The surface this antibody Fv covers is mostly strand and loop, with acidic and basic side chains lying close together. It belongs to a nitroreductase/quinone reductase family protein from an unclassified Streptomyces, and the sequence may be just one domain. Every structure and outcome here is computed, and none is measured.

Target: MTSSIEEIITRFRANGGEVGGPFAGKHILLLHTVGRRSGQPLVNPLLYLTEGEALVVAGVNGGAEHDPQWVADLVAAGRATVELPDRQVVVRPYVLRGGDEYDRLYVRLLEYWSDLRAYSARAPRTIPIIKLERLAPAGCRVA

Starting Fv: VH: QVQLTESGPGLVAPSQSLSITCTVSGFSLKKYPIHWVRQPPGKGLEWLVVIYGRGDTNYNSALKSRLSISKDNSKSQVFLKMNSLQTDDTAMYYCARGKTMDYWGQGTTLTVSS VL: DIELTQSPATLSVTPGDSVSLSCRASQSVGKVLHWYQQKSHESPRLLIKYASSLESGIPSRFSGSGSGTDFTLSINSVETEDFGMYFCQQYVQEYLTFGGGTKLEIK

Modelled complex:
């Protein structure tokens, strides 16, 4: 049973990032994208893990034949806003589809979310891993 | 029950420094960011600074050289310091919780008078 | 810095009127825009988050719309307790700014 995207967003915002359902106990971010053809704003709840200052997500799309639309929209825009439980950040995407870094991050993602194995096996494509690298905010001071 | 309470000196002479404390209850400073916002009499709101759960910070760039924020998680207190006070720093000073500022303190008045 | 321009600066209305308050951003903030109400001698109170999401406990006569650079707060049938200041606020790139405010006052 899958809650609607709007229900997930509402729960995220009301419960400090906790959404329940298939995401219970997982770290979730909300990726804000703009449809590259429609211009329509979209909000995409995604599982993520942190590597240094980067946020790491995967374009799983349930193991379907094609990447989720947000991957192409994100690449076309070159940046996006990410909602975290405590802040919003602007990120730049770095898409990985293979190589040593991909393999390493895939293992990390798999340890975090074992269902990824089944989706990867189903998909007739390499599931992309996207590093979301934070752009430095104006006036930033690290404590 | 979520509560934030500001406390400060009230009246300060120009060129002195300000130290204001936000004491919180009903939530953990490790989980929620705390913002400081000020409001001069009859004027709008000006965001000053945030301190996040991990202790990292971000400052209003116009005031960054005069501001410092810190916290003590065990005492549930956040501390704001501002140096080189001038009369135009006279304002109500608020602390507020979270990225949406869903809870605010009642504020503490600072008057900088020569 | 992202500047927020609120208009009008003052809006004089009779209770029962419906009104719209404008907030314009100097560059896109997506949907990361919040609205606050401040009554005389009170702290600000969150009304609307993320452009259109009504905060719990806020009357349904308040609504928000917009994305990108143009945002609207609407009050359907203004009540006497609604008079006061209204501020918009953006929070993109971990840097917050407030609009200058709109004063809603009784005519």
């Amino acid at each position: 049973m899958t809650s609607s995207i709007e229900e997930i967003i509402t729960r995220f915002r009301a419960n400090g990032g906790e959404v329940g359902g298939p995401f219970a106990g997982k770290h979730i971010l909300l990726l804000h994208t703009v449809g590259r053809r429609s211009g329509q704003p979209l909000v995409n709840p995604l599982l993520y893990l942190t590597e240094g200052e980067a946020l790491v997500v995967a374009g799983v799309n349930g193991g379907a034949e094609h990447d989720p639309q947000w991957v192409a929209d994100l690449v076309a825009a070159g940046r996006a806003t990410v909602e975290l439980p405590d802040r919003q950040v602007v990120v730049r995407p770095y898409v990985l589809r293979g190589g040593d870094e991909y393999d390493r991050l895939y293992v990390r993602l798999l340890e975090y979310w074992s269902d990824l194995r089944a989706y990867s096996a189903r998909a007739p494509r390499t599931i992309p891993i996207i590093k979301l690298e934070r752009l430095a905010p104006a006036g930033c001071r690290v404590a | 029950q979520v509560q934030l309470t500001e406390s400060g000196p009230g009246l300060v002479a120009p060129s002195q420094s300000l130290s204001i404390t936000c004491t919180v209850s009903g939530f953990s400073l490790k989980k929620y960011p705390i913002h400081w916002v000020r409001q001069p009499p009859g004027k709008g709101l000006e965001w000053l600074v945030v301190i996040y759960g991990r202790g990292d910070t971000n400052y209003n760039s116009a005031l960054k050289s005069r501001l410092s924020i810190s916290k003590d998680n065990s005492k549930s207190q956040v501390f704001l310091k501002m140096n080189s006070l001038q009369t135009d720093d006279t304002a109500m000073y608020y602390c507020a919780r979270g990225k949406t500022m869903d809870y605010w303190g009642q504020g503490t008045t600072l008057t900088v008078s020569s | 810095d992202i500047e927020l321009t609120q208009s009008p600066a003052t809006l004089s209305v009779t209770p029962g009127d419906s009104v719209s308050l404008s907030c314009r951003a100097s560059q896109s903030v997506g949907k990361v825009l919040h609205w606050y109400q401040q009554k005389s001698h009170e702290s600000p109170r969150l009304l609307i988050k993320y452009a259109s999401s009504l905060e719990s406990g806020i009357p349904s006569r308040f609504s928000g719309s917009g994305s990108g650079t143009d945002f609207t707060l609407s009050i359907n049938s203004v009540e006497t307790e609604d008079f006061g200041m209204y501020f918009c606020q953006q929070y993109v790139q971990e840097y917050l700014t407030f609009g200058g405010g709109t004063k809603l006052e009784i005519k």

Binder residues are marked HC (heavy chain) or LC (light chain), and unmarked residues are the target's. Numbering is sequential along each chain. Each variant is built on the current lead and compared with it, beginning with the starting Fv.

What happens when P changes to Y at HC position 33, in CDR-H1?

Result: The variant ranks far lower. The proline rests against D86, but with tyrosine the model finds no reliable binding arrangement. The large ring may not fit there.

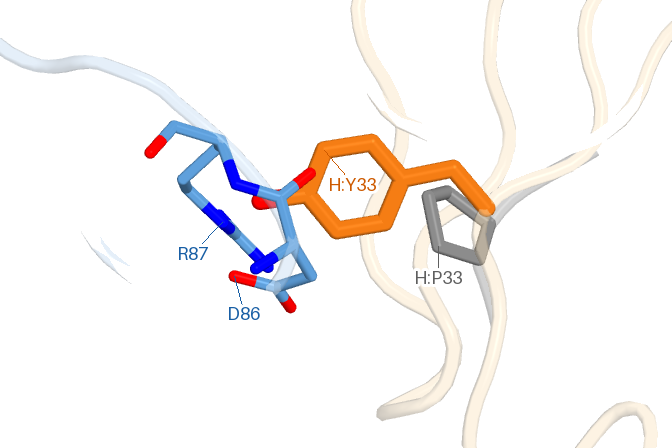
HC P to Y at position 33, overlaid on the earlier pose near D86 and R87, with the old side chain gray, the new one orange and target residues blue. Here and below, any dashes link polar atoms that lie close in one sampled model; some don't hold up in repeat predictions, and the text doesn't count them.

How does R to D at HC position 54, in CDR-H2, fare?

Result: It is predicted to boost binding and becomes the current lead. The arginine sits near the like charges of R87 and R134, whereas aspartate forms a salt bridge with R87, probably turning repulsion into attraction. The binder also shifts: HC D56 pairs with R134, and LC E94 gives up its bridge to R87.

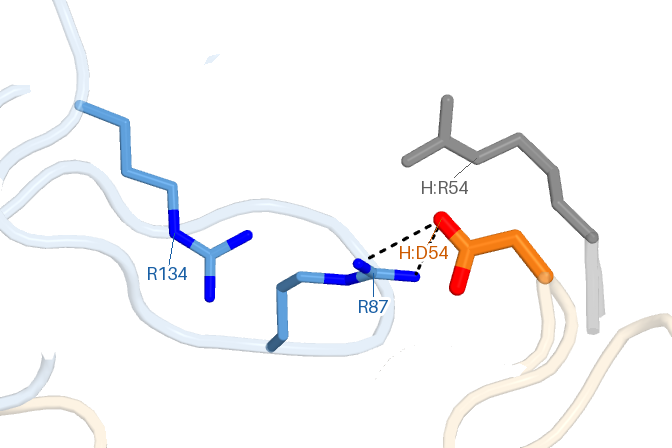
HC R to D at position 54, beside R87 and R134.

What about K to R at HC position 99, with Y to E at LC position 50 and E to F at LC position 94?

Result: This variant is far less likely to bind, by the model, and cannot be placed with confidence. In the lead, HC K99 bridges to E83, LC Y50 touches R13 and hydrogen-bonds to E83, and LC E94 bridges to R134. All change at once, so the blame cannot be assigned.

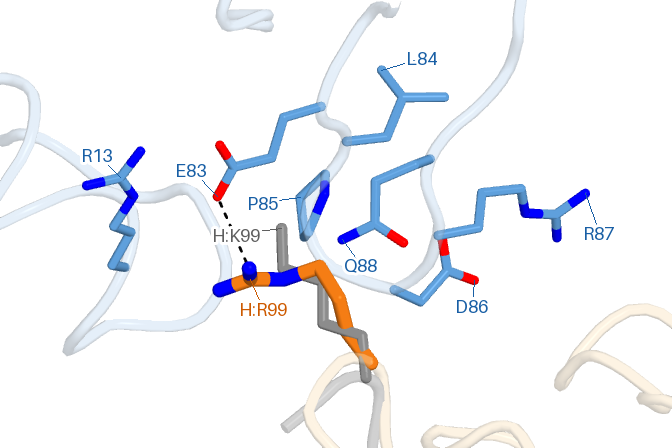
HC K to R at position 99, with R13 and the stretch from E83 to Q88.

What does Y to G at HC position 52 do?

Result: It makes a far poorer predicted binder, with no dependable pose. This CDR-H2 tyrosine lies against R87. Glycine removes that surface and may also loosen the loop.

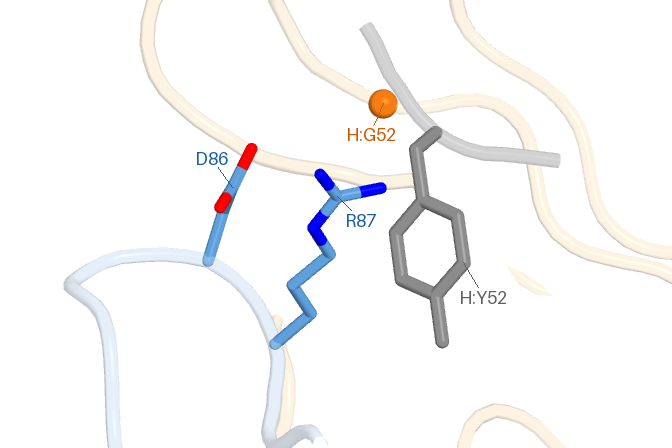
HC Y to G at position 52, near D86 and R87.

And K to A at HC position 99, in CDR-H3?

Result: The variant underperforms badly in silico. Besides pairing with E83, the lysine hydrogen-bonds to the L84 backbone and lies along P85, D86 and R87. Alanine has neither the reach nor the charge, which probably explains why no clear pose emerges.

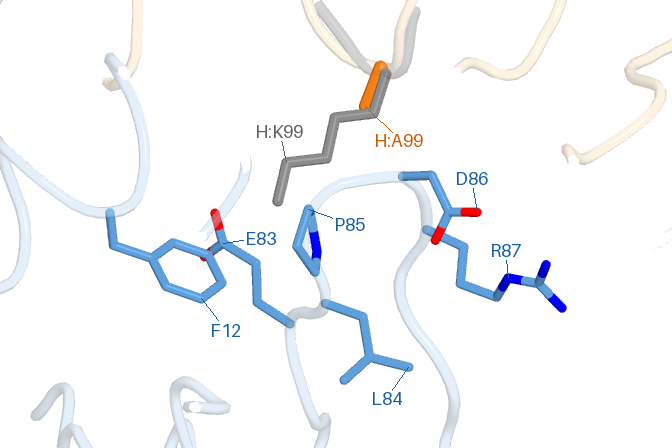
HC K to A at position 99, facing E83 through R87.

How does K to Q at HC position 31 work alongside E to D at LC position 94?

Result: The pair ranks far lower. Neither residue at HC position 31 has a lasting target contact. In CDR-L3, LC E94 touches V89 and P137, hydrogen-bonds to the V90 backbone and bridges to R134, while aspartate keeps only P137. Its shorter reach is a plausible cause, though it is not tested alone.

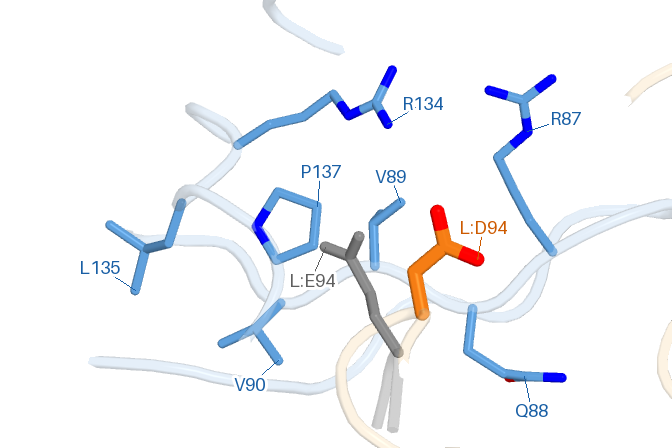
LC E to D at position 94, with V89, V90, R134 and P137.

What follows from D to Q at HC position 54, K to R at HC position 99 and Y to T at LC position 91?

Result: The combination is predicted to diminish binding sharply. HC Q54 loses the bridge to R87. HC R99 still pairs with E83 and adds a hydrogen bond to Q88, but lets go of L84 and P85. LC T91 only grazes Q88, which the tyrosine holds by packing and a backbone hydrogen bond. Any of these losses could contribute.

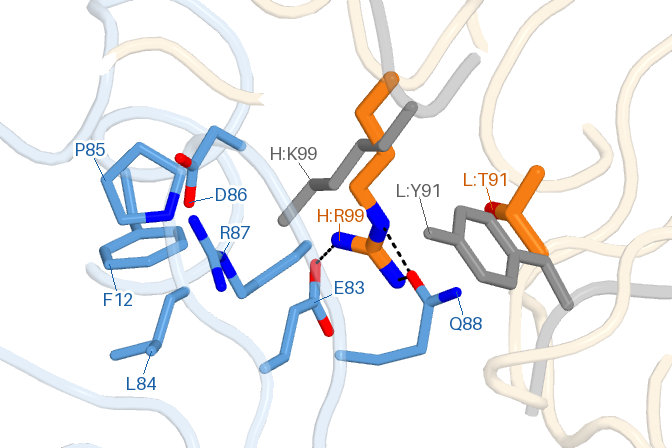
HC K to R at position 99 and LC Y to T at position 91, around E83 through Q88.

What if K changes to Q at HC position 99?

Result: By the model, binding is far less likely. Glutamine still lies along D86 and R87 and hydrogen-bonds to the R87 backbone, but the links to E83 and L84 disappear. A neutral amide seems a poor substitute for lysine's charged tip.

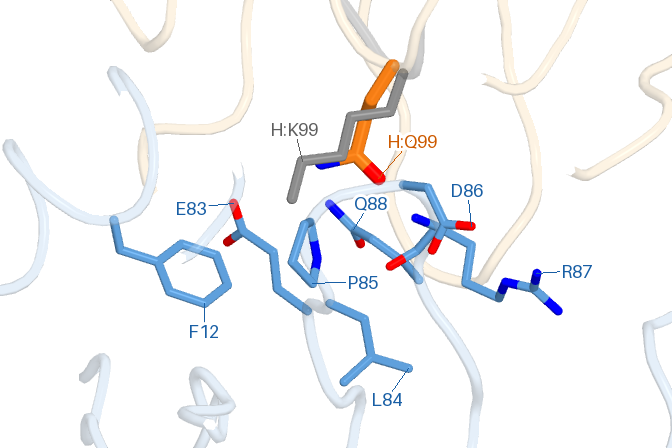
HC K to Q at position 99, with E83, L84, D86 and R87.

Where does Y to R at LC position 50, in CDR-L2, leave the design?

Result: It ranks lower. Arginine still touches R13, but brings a like charge next to it and loses tyrosine's hydrogen bond to E83. Repulsion is a likely factor, although contacts also rearrange elsewhere.

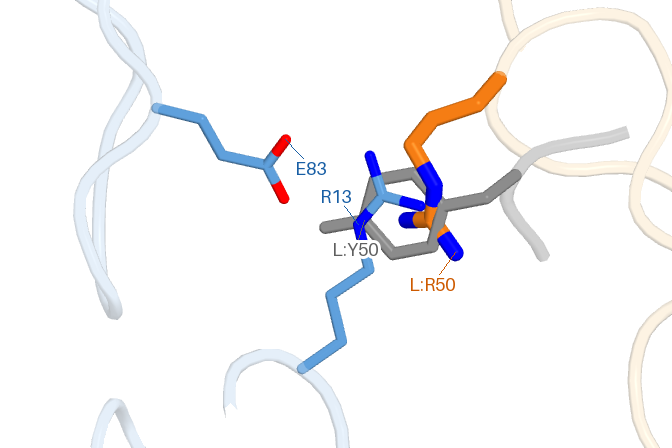
LC Y to R at position 50, near R13 and E83.

What comes of Y to Q at LC position 50, with Y to F at LC positions 91 and 95?

Result: In silico, the variant underperforms by a wide margin, and its placement is uncertain. In the lead, LC Y50 meets R13 and E83, LC Y91 holds Q88, and LC Y95 brushes A138. One ring and all three hydroxyls go together, so their roles cannot be separated.

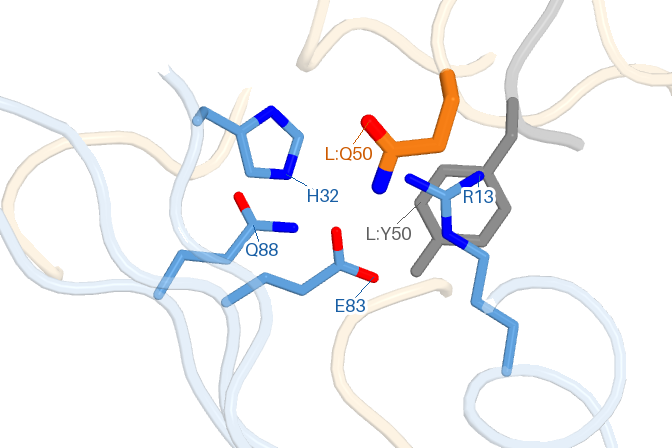
LC Y to Q at position 50, with R13, H32, E83 and Q88.

How do V to F at LC position 32 and Q to N at LC position 93 perform together?

Result: They give a better predicted binder, which takes over as the current lead. In CDR-L1, valine only skims target H32 and Q88, whereas phenylalanine settles against both, plus T81 and E83. LC N93 keeps glutamine's contact with V90, adds hydrogen bonds to the V90 and A136 backbones, and pairs backbone to backbone with Q88.

LC E94 also regains R87, while LC Y50 loses its bond to E83 and LC Y91 releases Q88. Fuller packing and better backbone bonding may both help, but neither mutation is tried alone.

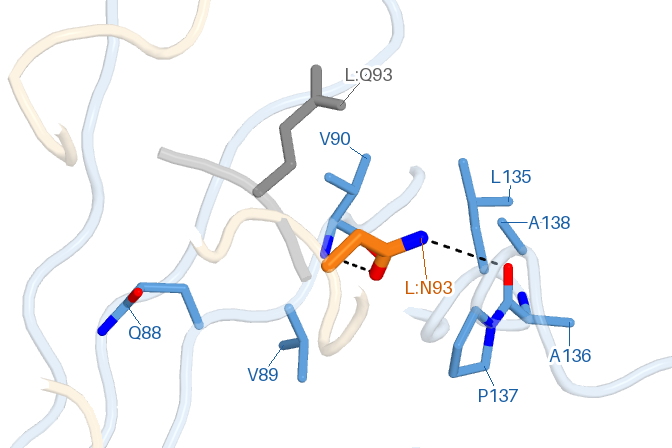
LC Q to N at position 93, with Q88, V90 and A136.

What is the effect of P to R at HC position 33, Y to R at HC position 59 and E to R at LC position 94?

Result: The variant ranks far lower and has no trustworthy pose. HC P33 touches D86, HC Y59 grazes G139, and LC E94 bridges to both R87 and R134. Putting arginine between those positive charges is the obvious suspect, though the other mutations may contribute.

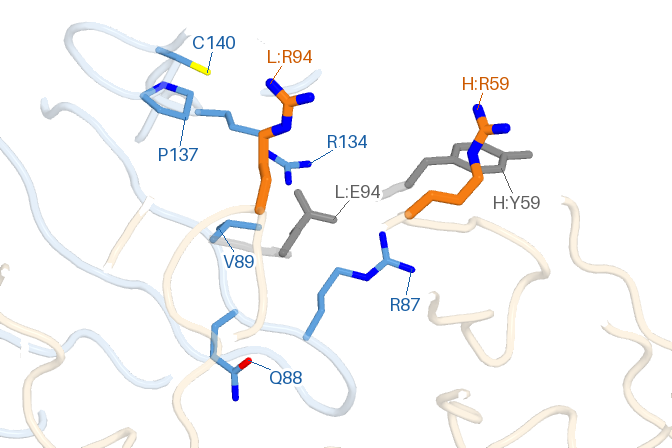
LC E to R at position 94 and HC Y to R at position 59, near R87, R134 and P137.

What about P to I at HC position 33, T to A at HC position 57 and K to D at LC position 31?

Result: This variant outperforms the current lead in silico and replaces it. HC I33 keeps proline's contact with D86, and HC position 57 has no stable target contact before or after. LC D31 forms a salt bridge with R13, where lysine has no steady partner. That pairing may explain the gain, but it is not isolated, and HC D54 meanwhile loses its bridge to R87.

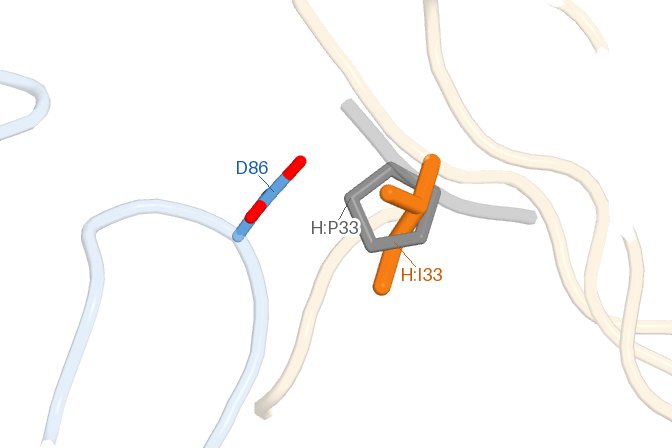
HC P to I at position 33, beside D86.

How does V to Y at LC position 92, in CDR-L3, turn out?

Result: Binding is predicted to diminish. Valine lightly touches T81, Q88 and V90, while tyrosine presses against T81 and hydrogen-bonds to it. Although HC D54 recovers R87, LC F32 loses T81, and LC N93 loses its bonds to Q88 and V90. The ring seems to gain its contact at its neighbors' expense.

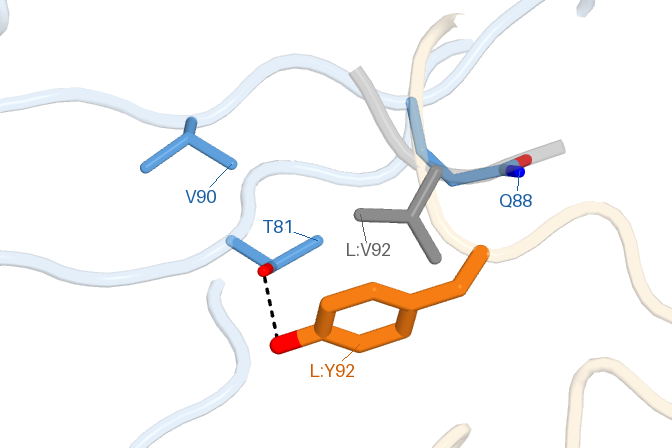
LC V to Y at position 92, with T81, Q88 and V90.

What happens with N to S at HC position 58, in CDR-H2?

Result: It ranks about level, so the current lead stays. Serine drops asparagine's contact with P137, while LC N93 gains a hydrogen bond to the L135 backbone. Either the lost contact matters little or the changes offset each other.

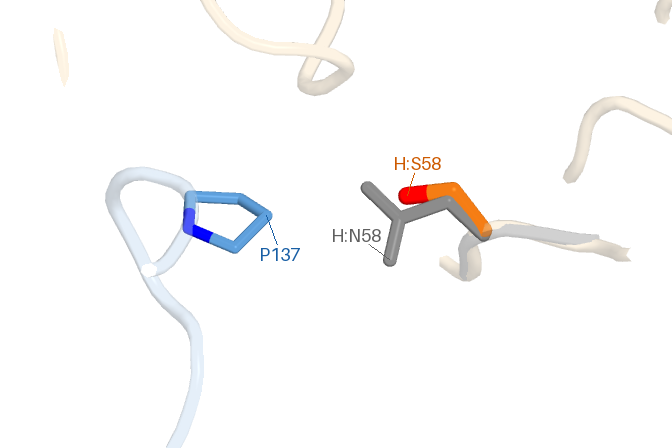
HC N to S at position 58, near P137.

And K to P at HC position 99, combined with V to Y at LC position 92?

Result: The variant is a poorer predicted binder. Proline only brushes P85 and D86, giving up the bonds to E83 and L84. LC Y92 again bonds to T81 as LC F32 loses it. The tyrosine lowers the ranking by itself, so proline's share is unclear.

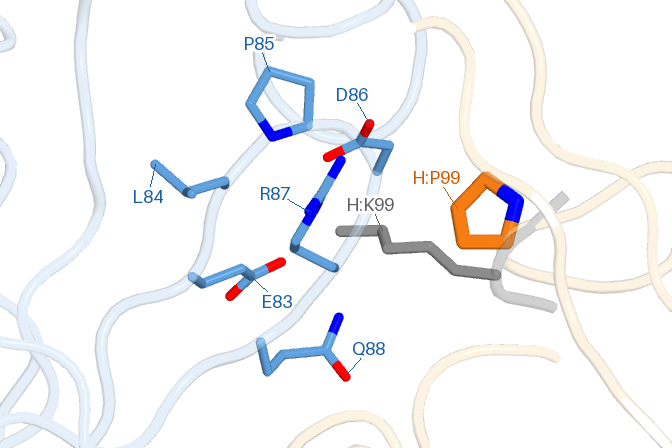
HC K to P at position 99, along E83 through Q88.

The best design overall ranks far higher than the start and has a confidently modelled interface. Its HC carries P to I at position 33, R to D at position 54 and T to A at position 57. Its LC carries K to D at position 31, V to F at position 32 and Q to N at position 93.

Final Fv: VH: QVQLTESGPGLVAPSQSLSITCTVSGFSLKKYIIHWVRQPPGKGLEWLVVIYGDGDANYNSALKSRLSISKDNSKSQVFLKMNSLQTDDTAMYYCARGKTMDYWGQGTTLTVSS VL: DIELTQSPATLSVTPGDSVSLSCRASQSVGDFLHWYQQKSHESPRLLIKYASSLESGIPSRFSGSGSGTDFTLSINSVETEDFGMYFCQQYVNEYLTFGGGTKLEIK

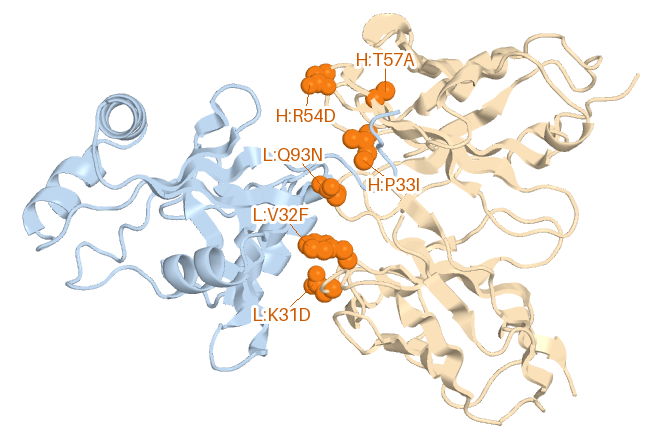
The final complex, with the target pale blue, the binder pale orange and side chains that differ from the start as orange spheres.

The predictions favor a binder that grips the stretch from E83 to V90 and complements the charges around it. The clearest needs are lysine at HC position 99 for E83 and the L84 backbone, and tyrosine at HC position 52 against R87. Tyrosine also suits LC position 50 beside R13, and glutamate at LC position 94 reaches both R87 and R134. Aspartate is preferred to arginine at HC position 54, even though its salt bridge does not persist.

With support only from combined mutations, the predictions also favor aspartate at LC position 31 for R13, an aromatic ring at LC position 32, and asparagine at LC position 93 for backbone hydrogen bonds. They argue against positive charges beside R13, R87 or R134, against replacing HC K99, and against bulky tyrosine at HC position 33 or LC position 92.